# Side-chain changes in a minibinder against an SgcJ/EcaC family oxidoreductase

## The starting design

The starting design is a 69-residue minibinder with three helices, modelled against an SgcJ/EcaC family oxidoreductase from Pseudomonadota.

Starting binder: SEYEELAKKLAAVEAQDEDDVDLELAEETLEYVKKLAKQPGGFPTPPMRALFYVLARDLEKMIRRARAR

Target, possibly one domain of a longer protein: MSQDPVQVVMQMIKAWDDRDGDKIADLFTEDGVLHSMMIDPIKGRENIRPRMKFLVDNASYMKIEPRNIAVKGNTVFLERTDNFTFKGHSGKVPVVGVLEIRDGKVAEWREYYDRKELLEAMGVGEDF

Predicted structure:
């Protein structure tokens, strides 16, 4: 009845690749947490939803390319490259995510990546 | 939502003629982008951060060009 944690993560990847902001949000638990580790987390599916919808509505291209996946119990470790195009600007960033799966959904998603590398790739002079 | 408000601001900025930029609107929009970045949960994913970097960069260029005239 509970889905394989890897299948939940693959459903999430597909939702991102499909640029389906509502599906992305719906794959979190109601109390789900999305956390880029260099900032405070966002808590709650309904707080995540408007951010994800805004994001994917502004993308002309979105592709998550998994590199390595490891599983320990209900924890999935996903090394991947995120590829995207926004307003005619294309970029990619290597990322490691850790996803805690509960009841066939993502209860927490922790994101680890090099913020400076991303800043430079997007041609921005000042971080914020 | 605040993200719907941002979408409206961006649309208004994008509708402007290159030679008739409302600096107050552009600066207001840039500050709104930065405001959302500082809220709890800010930019929770790499693509979200990249999007906001692009938005900020484009707005900063617009403002600098308008000020140089």
């Amino acid at each position: 009845m509970s889905q394989d944690p890897v299948q939940v993560v693959m459903q999430m990847i597909k939702a991102w690749d499909d640029r389906d902001g509502d599906k992305i949000a719906d794959l979190f638990t109601e109390d789900g947490v999305l956390h880029s580790m260099m900032i405070d987390p966002i808590k709650g599916r309904e707080n995540i939803r408007p951010r994800m919808k805004f994001l994917v509505d502004n993308a002309s291209y979105m592709k998550i390319e998994p590199r390595n996946i490891a599983v320990k119990g209900n924890t999935v470790f996903l090394e991947r490259t995120d590829n995207f195009t926004f307003k005619g600007h294309s970029g990619k960033v290597p990322v490691v995510g850790v996803l805690e799966i509960r009841d066939g959904k993502v209860a927490e998603w922790r994101e680890y990546y090099d913020r400076k590398e991303l800043l430079e790739a997007m041609g921005v002079g000042e971080d914020f | 939502s605040e993200y719907e408000e941002l979408a409206k601001k961006l649309a208004a900025v994008e509708a402007q003629d290159e030679d008739d930029v409302d600096l107050e609107l552009a600066e207001e929009t840039l500050e709104y982008v930065k405001k959302l970045a500082k809220q709890p949960g800010g930019f929770p994913t790499p693509p979200m951060r990249a999007l906001f970097y692009v938005l900020a960069r484009d707005l900063e260029k617009m403002i600098r060009r308008a000020r140089a005239r």

Most of the interface comes from binder helix 3 and the loop leading into it. Binder T45, P46 and P47 sit among hydrophobic target side chains, including W16, L34, F84, F86, V93 and V95. Further along the helix, binder R49 and Y53 reach target D127, while binder V54 and R57 meet target H89. Helix 1 lies against target F54, and helix 2 touches target F128.

All structures and outcomes here come from computer prediction, with nothing measured in the lab. Each variant is made from the best design so far and compared with it, and changes always refer to binder residues.

## A50D

A50D, in helix 3, ranks far lower than the starting design. The alanine rests against target F84, F86 and M122. Aspartate keeps F84 and reaches target L118, but loses F86 and M122. The likely cost is burying a charge: a carboxylate must give up water to enter this patch, and the nonpolar side chains offer nothing in return.

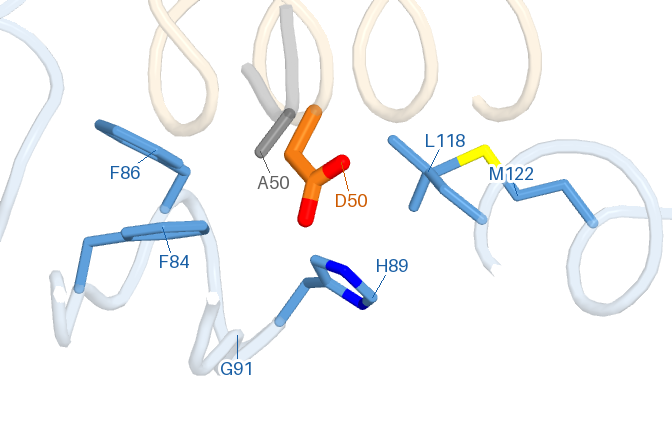
A50D near target F84, F86, L118 and M122, with the old side chain in gray, the new one in orange and target residues in blue. Throughout, dashed lines are the polar contacts of just the one model drawn; a bond that most other predictions lack is treated as absent in the text.

## Y53K

With Y53K, also in helix 3, the design is far less likely to bind, by the model. The tyrosine lies among target L118, L119, M122, V124 and F128 and hydrogen-bonds to D127. Lysine could in principle pair with that aspartate, but it has no broad ring to cover the hydrophobic surface. The variant cannot be placed reliably on the target, so this explanation rests on the old contacts alone.

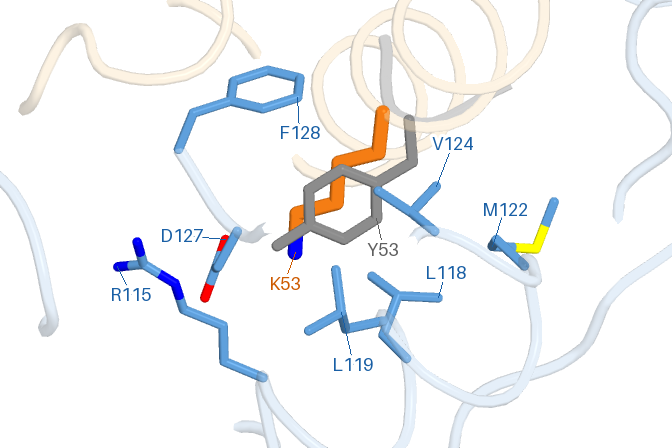
Y53K laid onto the earlier design's pose, with target L118, L119, M122, D127 and F128.

## R57I

R57I leaves the ranking about where it was and is not kept. From helix 3, the arginine hydrogen-bonds to target H89 and the backbone of target M122. Isoleucine trades these bonds for a nonpolar contact with target V124. Either the exchange is roughly even or this position contributes little.

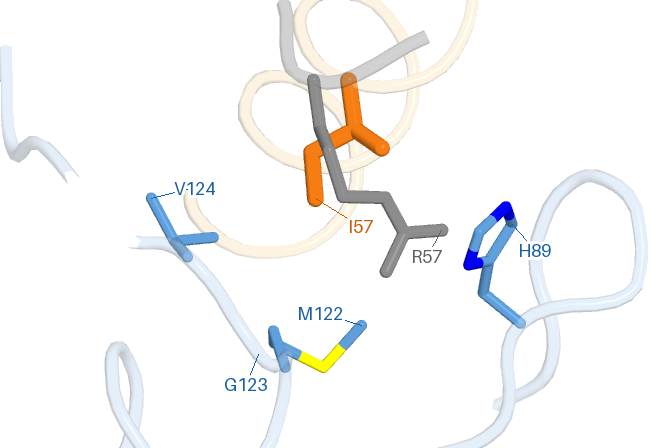
R57I beside target H89, M122, G123 and V124.

## T45E

T45E, in the loop just before helix 3, sends the design far down the ranking. Threonine nestles against target W16 and L34, whereas glutamate leaves both for target M52. Although the loop backbone finds new hydrogen bonds to target S36 and R51, they apparently cannot offset a long, charged side chain in hydrophobic surroundings.

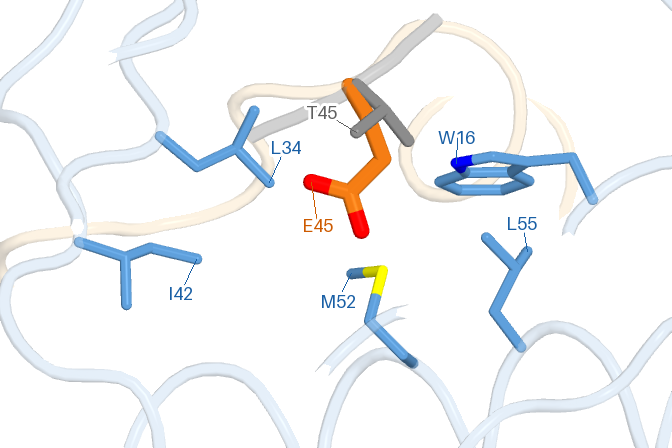
T45E among target W16, L34, I42, M52 and L55.

## L51I

The helix 3 variant L51I ranks lower. Leucine spans target F54, L55, N58 and F86. Isoleucine touches F86 and F84 but no longer reaches the target helix that carries F54, L55 and N58. The two side chains are isomers, which points to shape: branching next to the backbone seems to put the bulk in a less useful place.

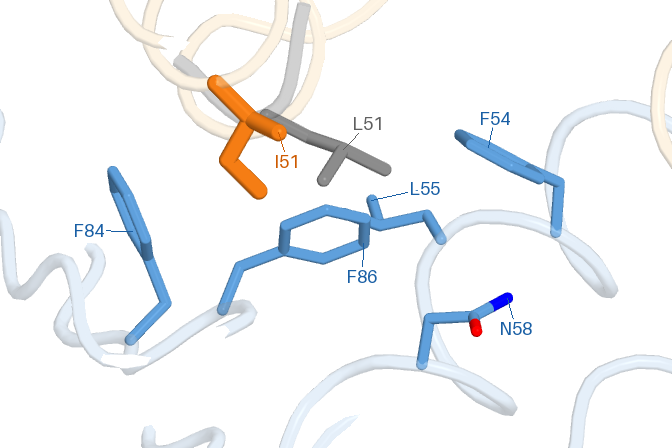
L51I with target F54, L55, N58, F84 and F86.

## A50L

By the model, A50L makes binding less likely. Leucine meets the same target residues as alanine, F84, F86 and M122, but elsewhere binder P47 loses target D82 and binder F52 loses target F128. The extra bulk may nudge helix 3 out of place. Together with the larger drop for aspartate, this suggests a site suited to something both small and nonpolar.

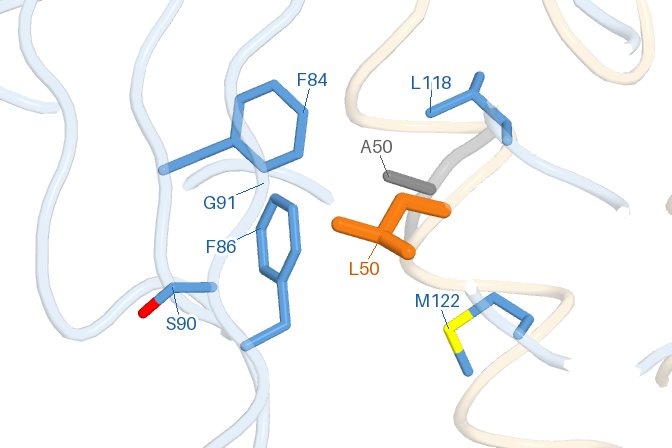
A50L near target F84, F86, L118 and M122.

## Y53H

Y53H ranks far below the starting design. No dependable bound arrangement emerges, so the histidine's contacts are unknown. Its ring is smaller and more polar than tyrosine's, and probably cannot both cover the patch around target L119 and V124 and reach D127. Aromatic character alone appears insufficient here.

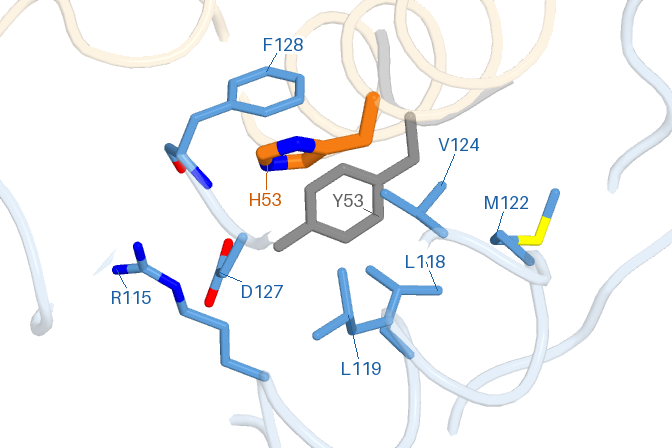
Y53H superimposed on the earlier design's pose, with target L119, M122, V124, D127 and F128.

## L55I

L55I ranks higher and becomes the best design so far. Both side chains extend from helix 3 to target F54 and K87. Elsewhere, binder A50 gains target L118 and the backbone of binder G42 bonds to target R51, while binder R49 loses target Y113. Isoleucine may seat the helix a little differently, but the contacts do not clearly explain the gain.

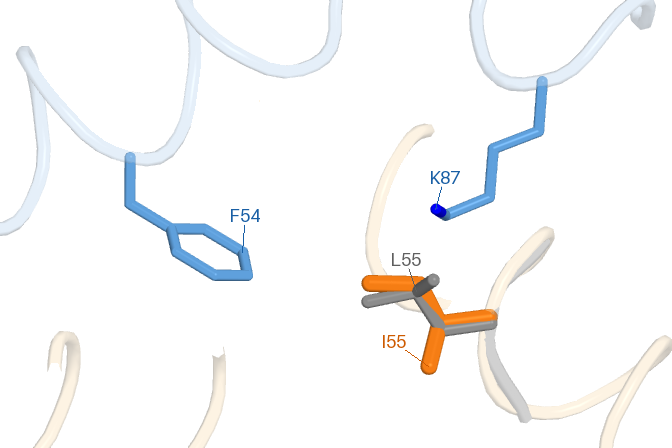
L55I next to target F54 and K87.

## P46N

Added to the L55I design, P46N ranks far lower. At the start of helix 3, asparagine keeps proline's neighbours, target V93, V95 and Y113, although binder P47 loses target D82. Having the same neighbours does not guarantee the same fit. Proline restricts the backbone and presents a nonpolar ring, and a flexible, polar amide plausibly gives up both advantages.

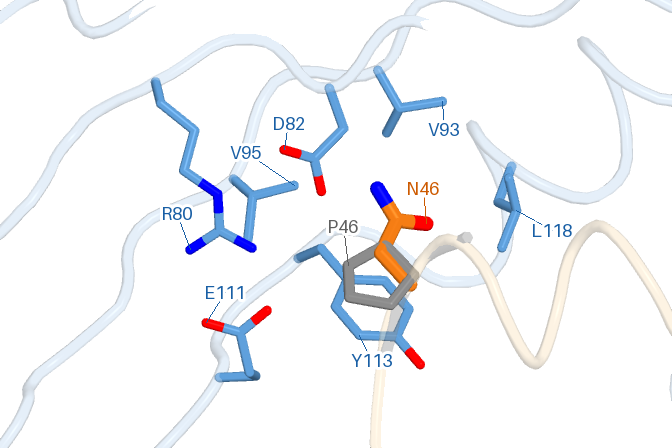
P46N with target D82, V93, V95 and Y113.

## Y3F

Y3F, in helix 1, is less likely to bind, by the model. In the best design so far, the tyrosine lies against target R51 and F54, and phenylalanine does the same. Only a hydroxyl is removed, and the unchanged contacts leave the drop unexplained.

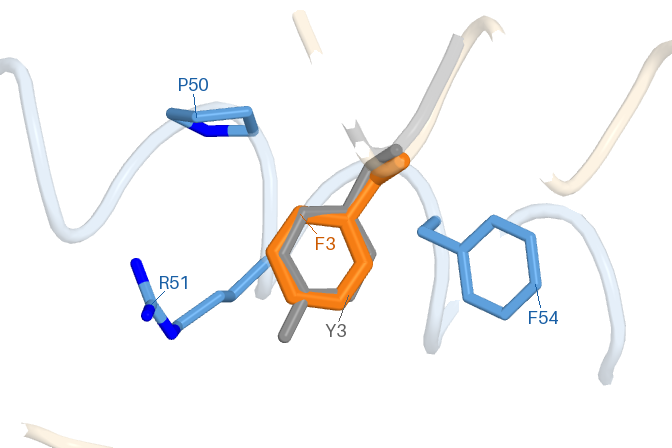
Y3F beside target P50, R51 and F54.

## K34L

The ranking falls steeply with K34L, in helix 2. In the best design so far, the lysine forms a salt bridge with target E126, which leucine cannot make. Losing that charge pair may loosen the hold on the target's C-terminal loop, though the variant's placement is too uncertain to show what leucine does instead.

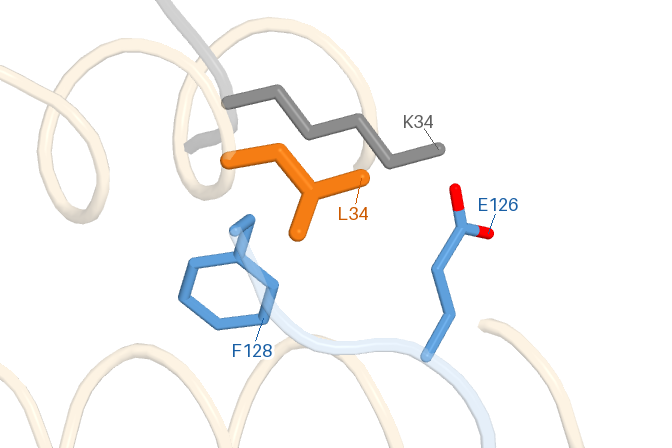
K34L overlaid on the earlier design's pose, near target E126 and F128.

## I55V

I55V ranks lower, so isoleucine stays. Valine has the same branching but is one carbon shorter, and it keeps target K87 while losing target F54. Since leucine touches both and still ranks below isoleucine, the position seems to reward a combination of reach and shape.

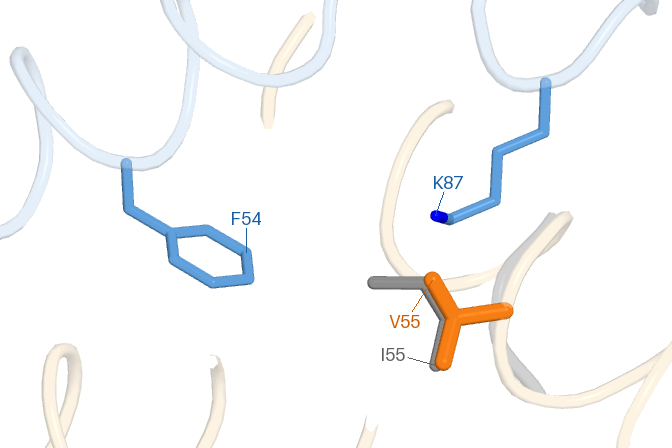
I55V with target F54 and K87.

## V54W

The model makes V54W, in helix 3, far less likely to bind. Valine touches target K87 and H89. Tryptophan spreads across target F84, F86, H89, S90 and M122 and hydrogen-bonds to the M122 backbone. Meanwhile, binder A50 loses target F86 and L118, and binder F52 loses target F128. The large ring probably makes room for itself at the expense of the rest of the helix, so a richer set of local contacts can mislead.

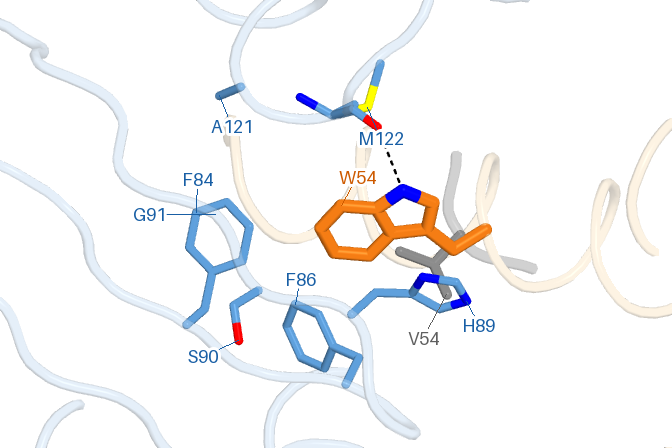
V54W among target F84, F86, H89, S90 and M122.

## L51T

L51T ranks much lower than the best design so far. Of leucine's target partners, F54, L55, N58 and F86, threonine retains only F86. Like isoleucine, it branches near the backbone and loses the target helix. It is also shorter and polar, which may account for the heavier penalty.

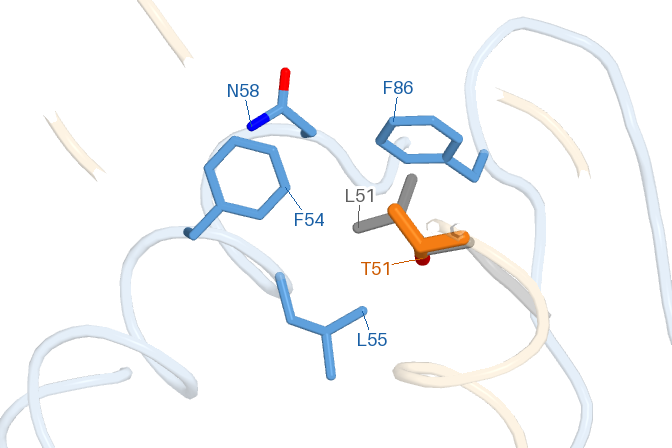
L51T near target F54, L55, N58 and F86.

## F43L

F43L is more likely to bind, by the model, and is carried forward with L55I. This loop position touches target F128 before and after the change. The backbone hydrogen bonding to target R51 moves from binder P40 and G42 to G41, and binder R49 regains its hydrogen bond to target Y113. A smaller hydrophobic side chain may let the loop settle more comfortably while preserving its own contact.

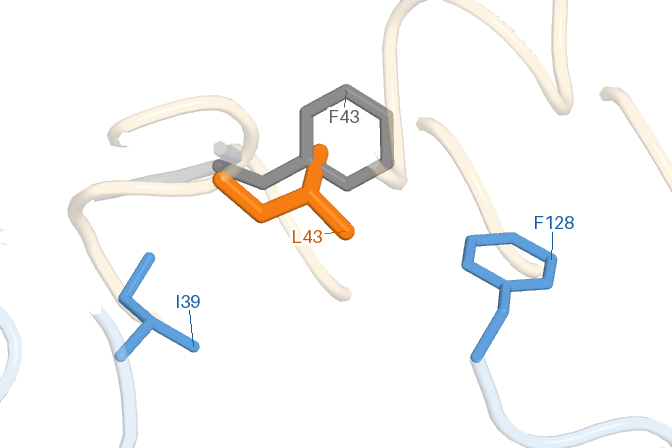
F43L beside target I39 and F128.

## G42A

G42A ranks about level with the F43L/L55I design and is not adopted. Glycine and alanine both only graze target I39 and R51. A few contacts shift elsewhere, but the loop seems to accommodate the added methyl group without profiting from it.

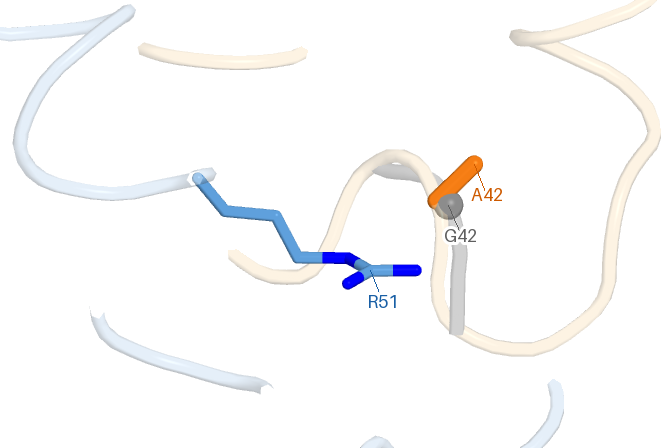
G42A next to target R51.

## I55N

I55N lowers the ranking. Asparagine hydrogen-bonds to target K87 but gives up isoleucine's close packing against K87 and F54. As with valine, losing target F54 accompanies a drop, and the new polar bond apparently does not repay the lost hydrophobic contact.

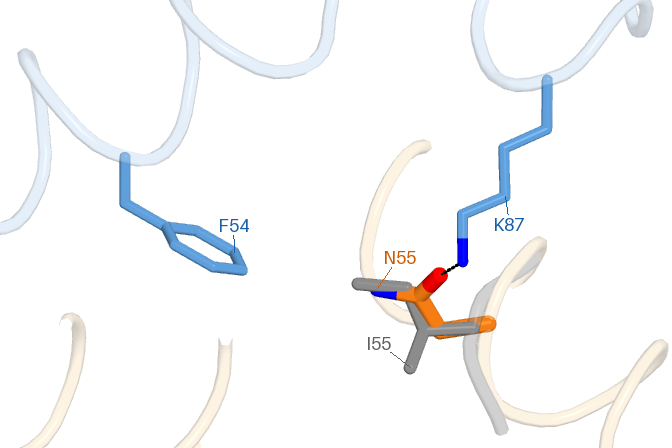
I55N alongside target F54 and K87.

## Y3W

With Y3W the ranking is essentially unchanged, and tyrosine stays. In the best design so far, the tyrosine rests on target P50, R51 and F54 and hydrogen-bonds to R51. Tryptophan keeps those neighbours without the bond. Its larger ring may make up for the missing hydroxyl in a way phenylalanine's does not, although the two changes are made in different backgrounds.

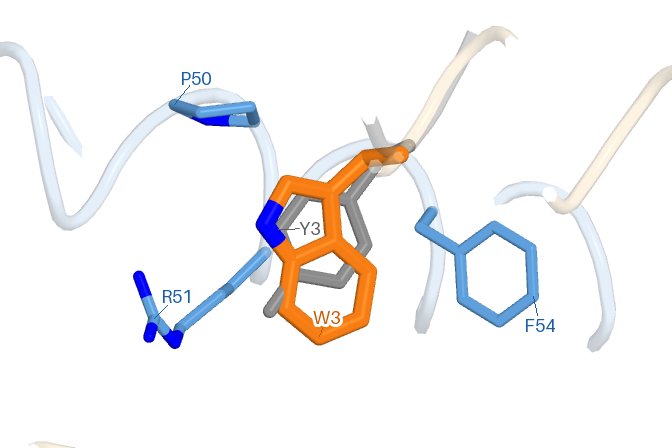
Y3W with target P50, R51 and F54.

## The final design

The best design overall is F43L/L55I. It ranks far higher than the starting design, and its interface is predicted with confidence.

Final binder: SEYEELAKKLAAVEAQDEDDVDLELAEETLEYVKKLAKQPGGLPTPPMRALFYVIARDLEKMIRRARAR

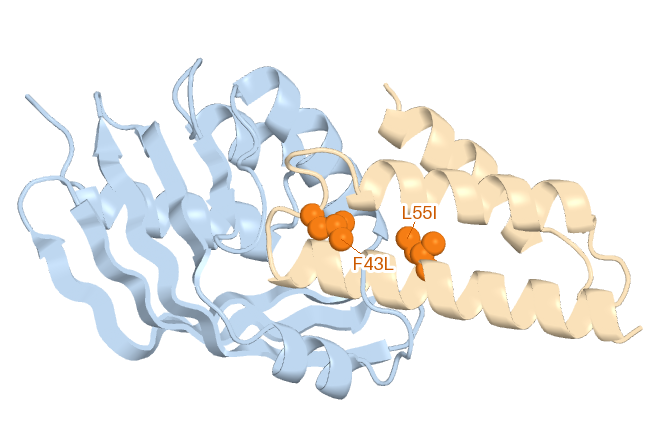
The whole final complex, with the target in pale blue, the binder in pale orange and the side chains changed by F43L/L55I as orange spheres.

## What this target wants from a binder

The predictions favor a closely fitted, mostly hydrophobic interface carried by helix 3 and the loop before it. At their junction, the preferred binder residues are T45, against target W16 and L34, and P46, against target V93, V95 and Y113. Binder position 50 does best with a small alanine facing target F84 and F86, and position 54 with a compact valine by target K87 and H89. Binder Y53 supplies both a ring for the patch around target L119, V124 and F128 and a hydrogen bond to D127.

Shape preferences differ from site to site. Leucine is favored at binder position 51, bridging target F54 and F86, but isoleucine at position 55, between target F54 and K87. At binder position 43, leucine is preferred to phenylalanine beside target F128.

Away from this core, the predictions favor keeping binder K34 opposite target E126, and tyrosine or tryptophan at binder position 3. Alanine at position 42 and isoleucine at position 57 are tolerated without benefit.

They disfavor charged or more polar replacements at the hydrophobic sites, extra bulk at binder positions 50 and 54, and shorter side chains at 51 and 55. A new contact is best judged together with what it displaces across the rest of the interface.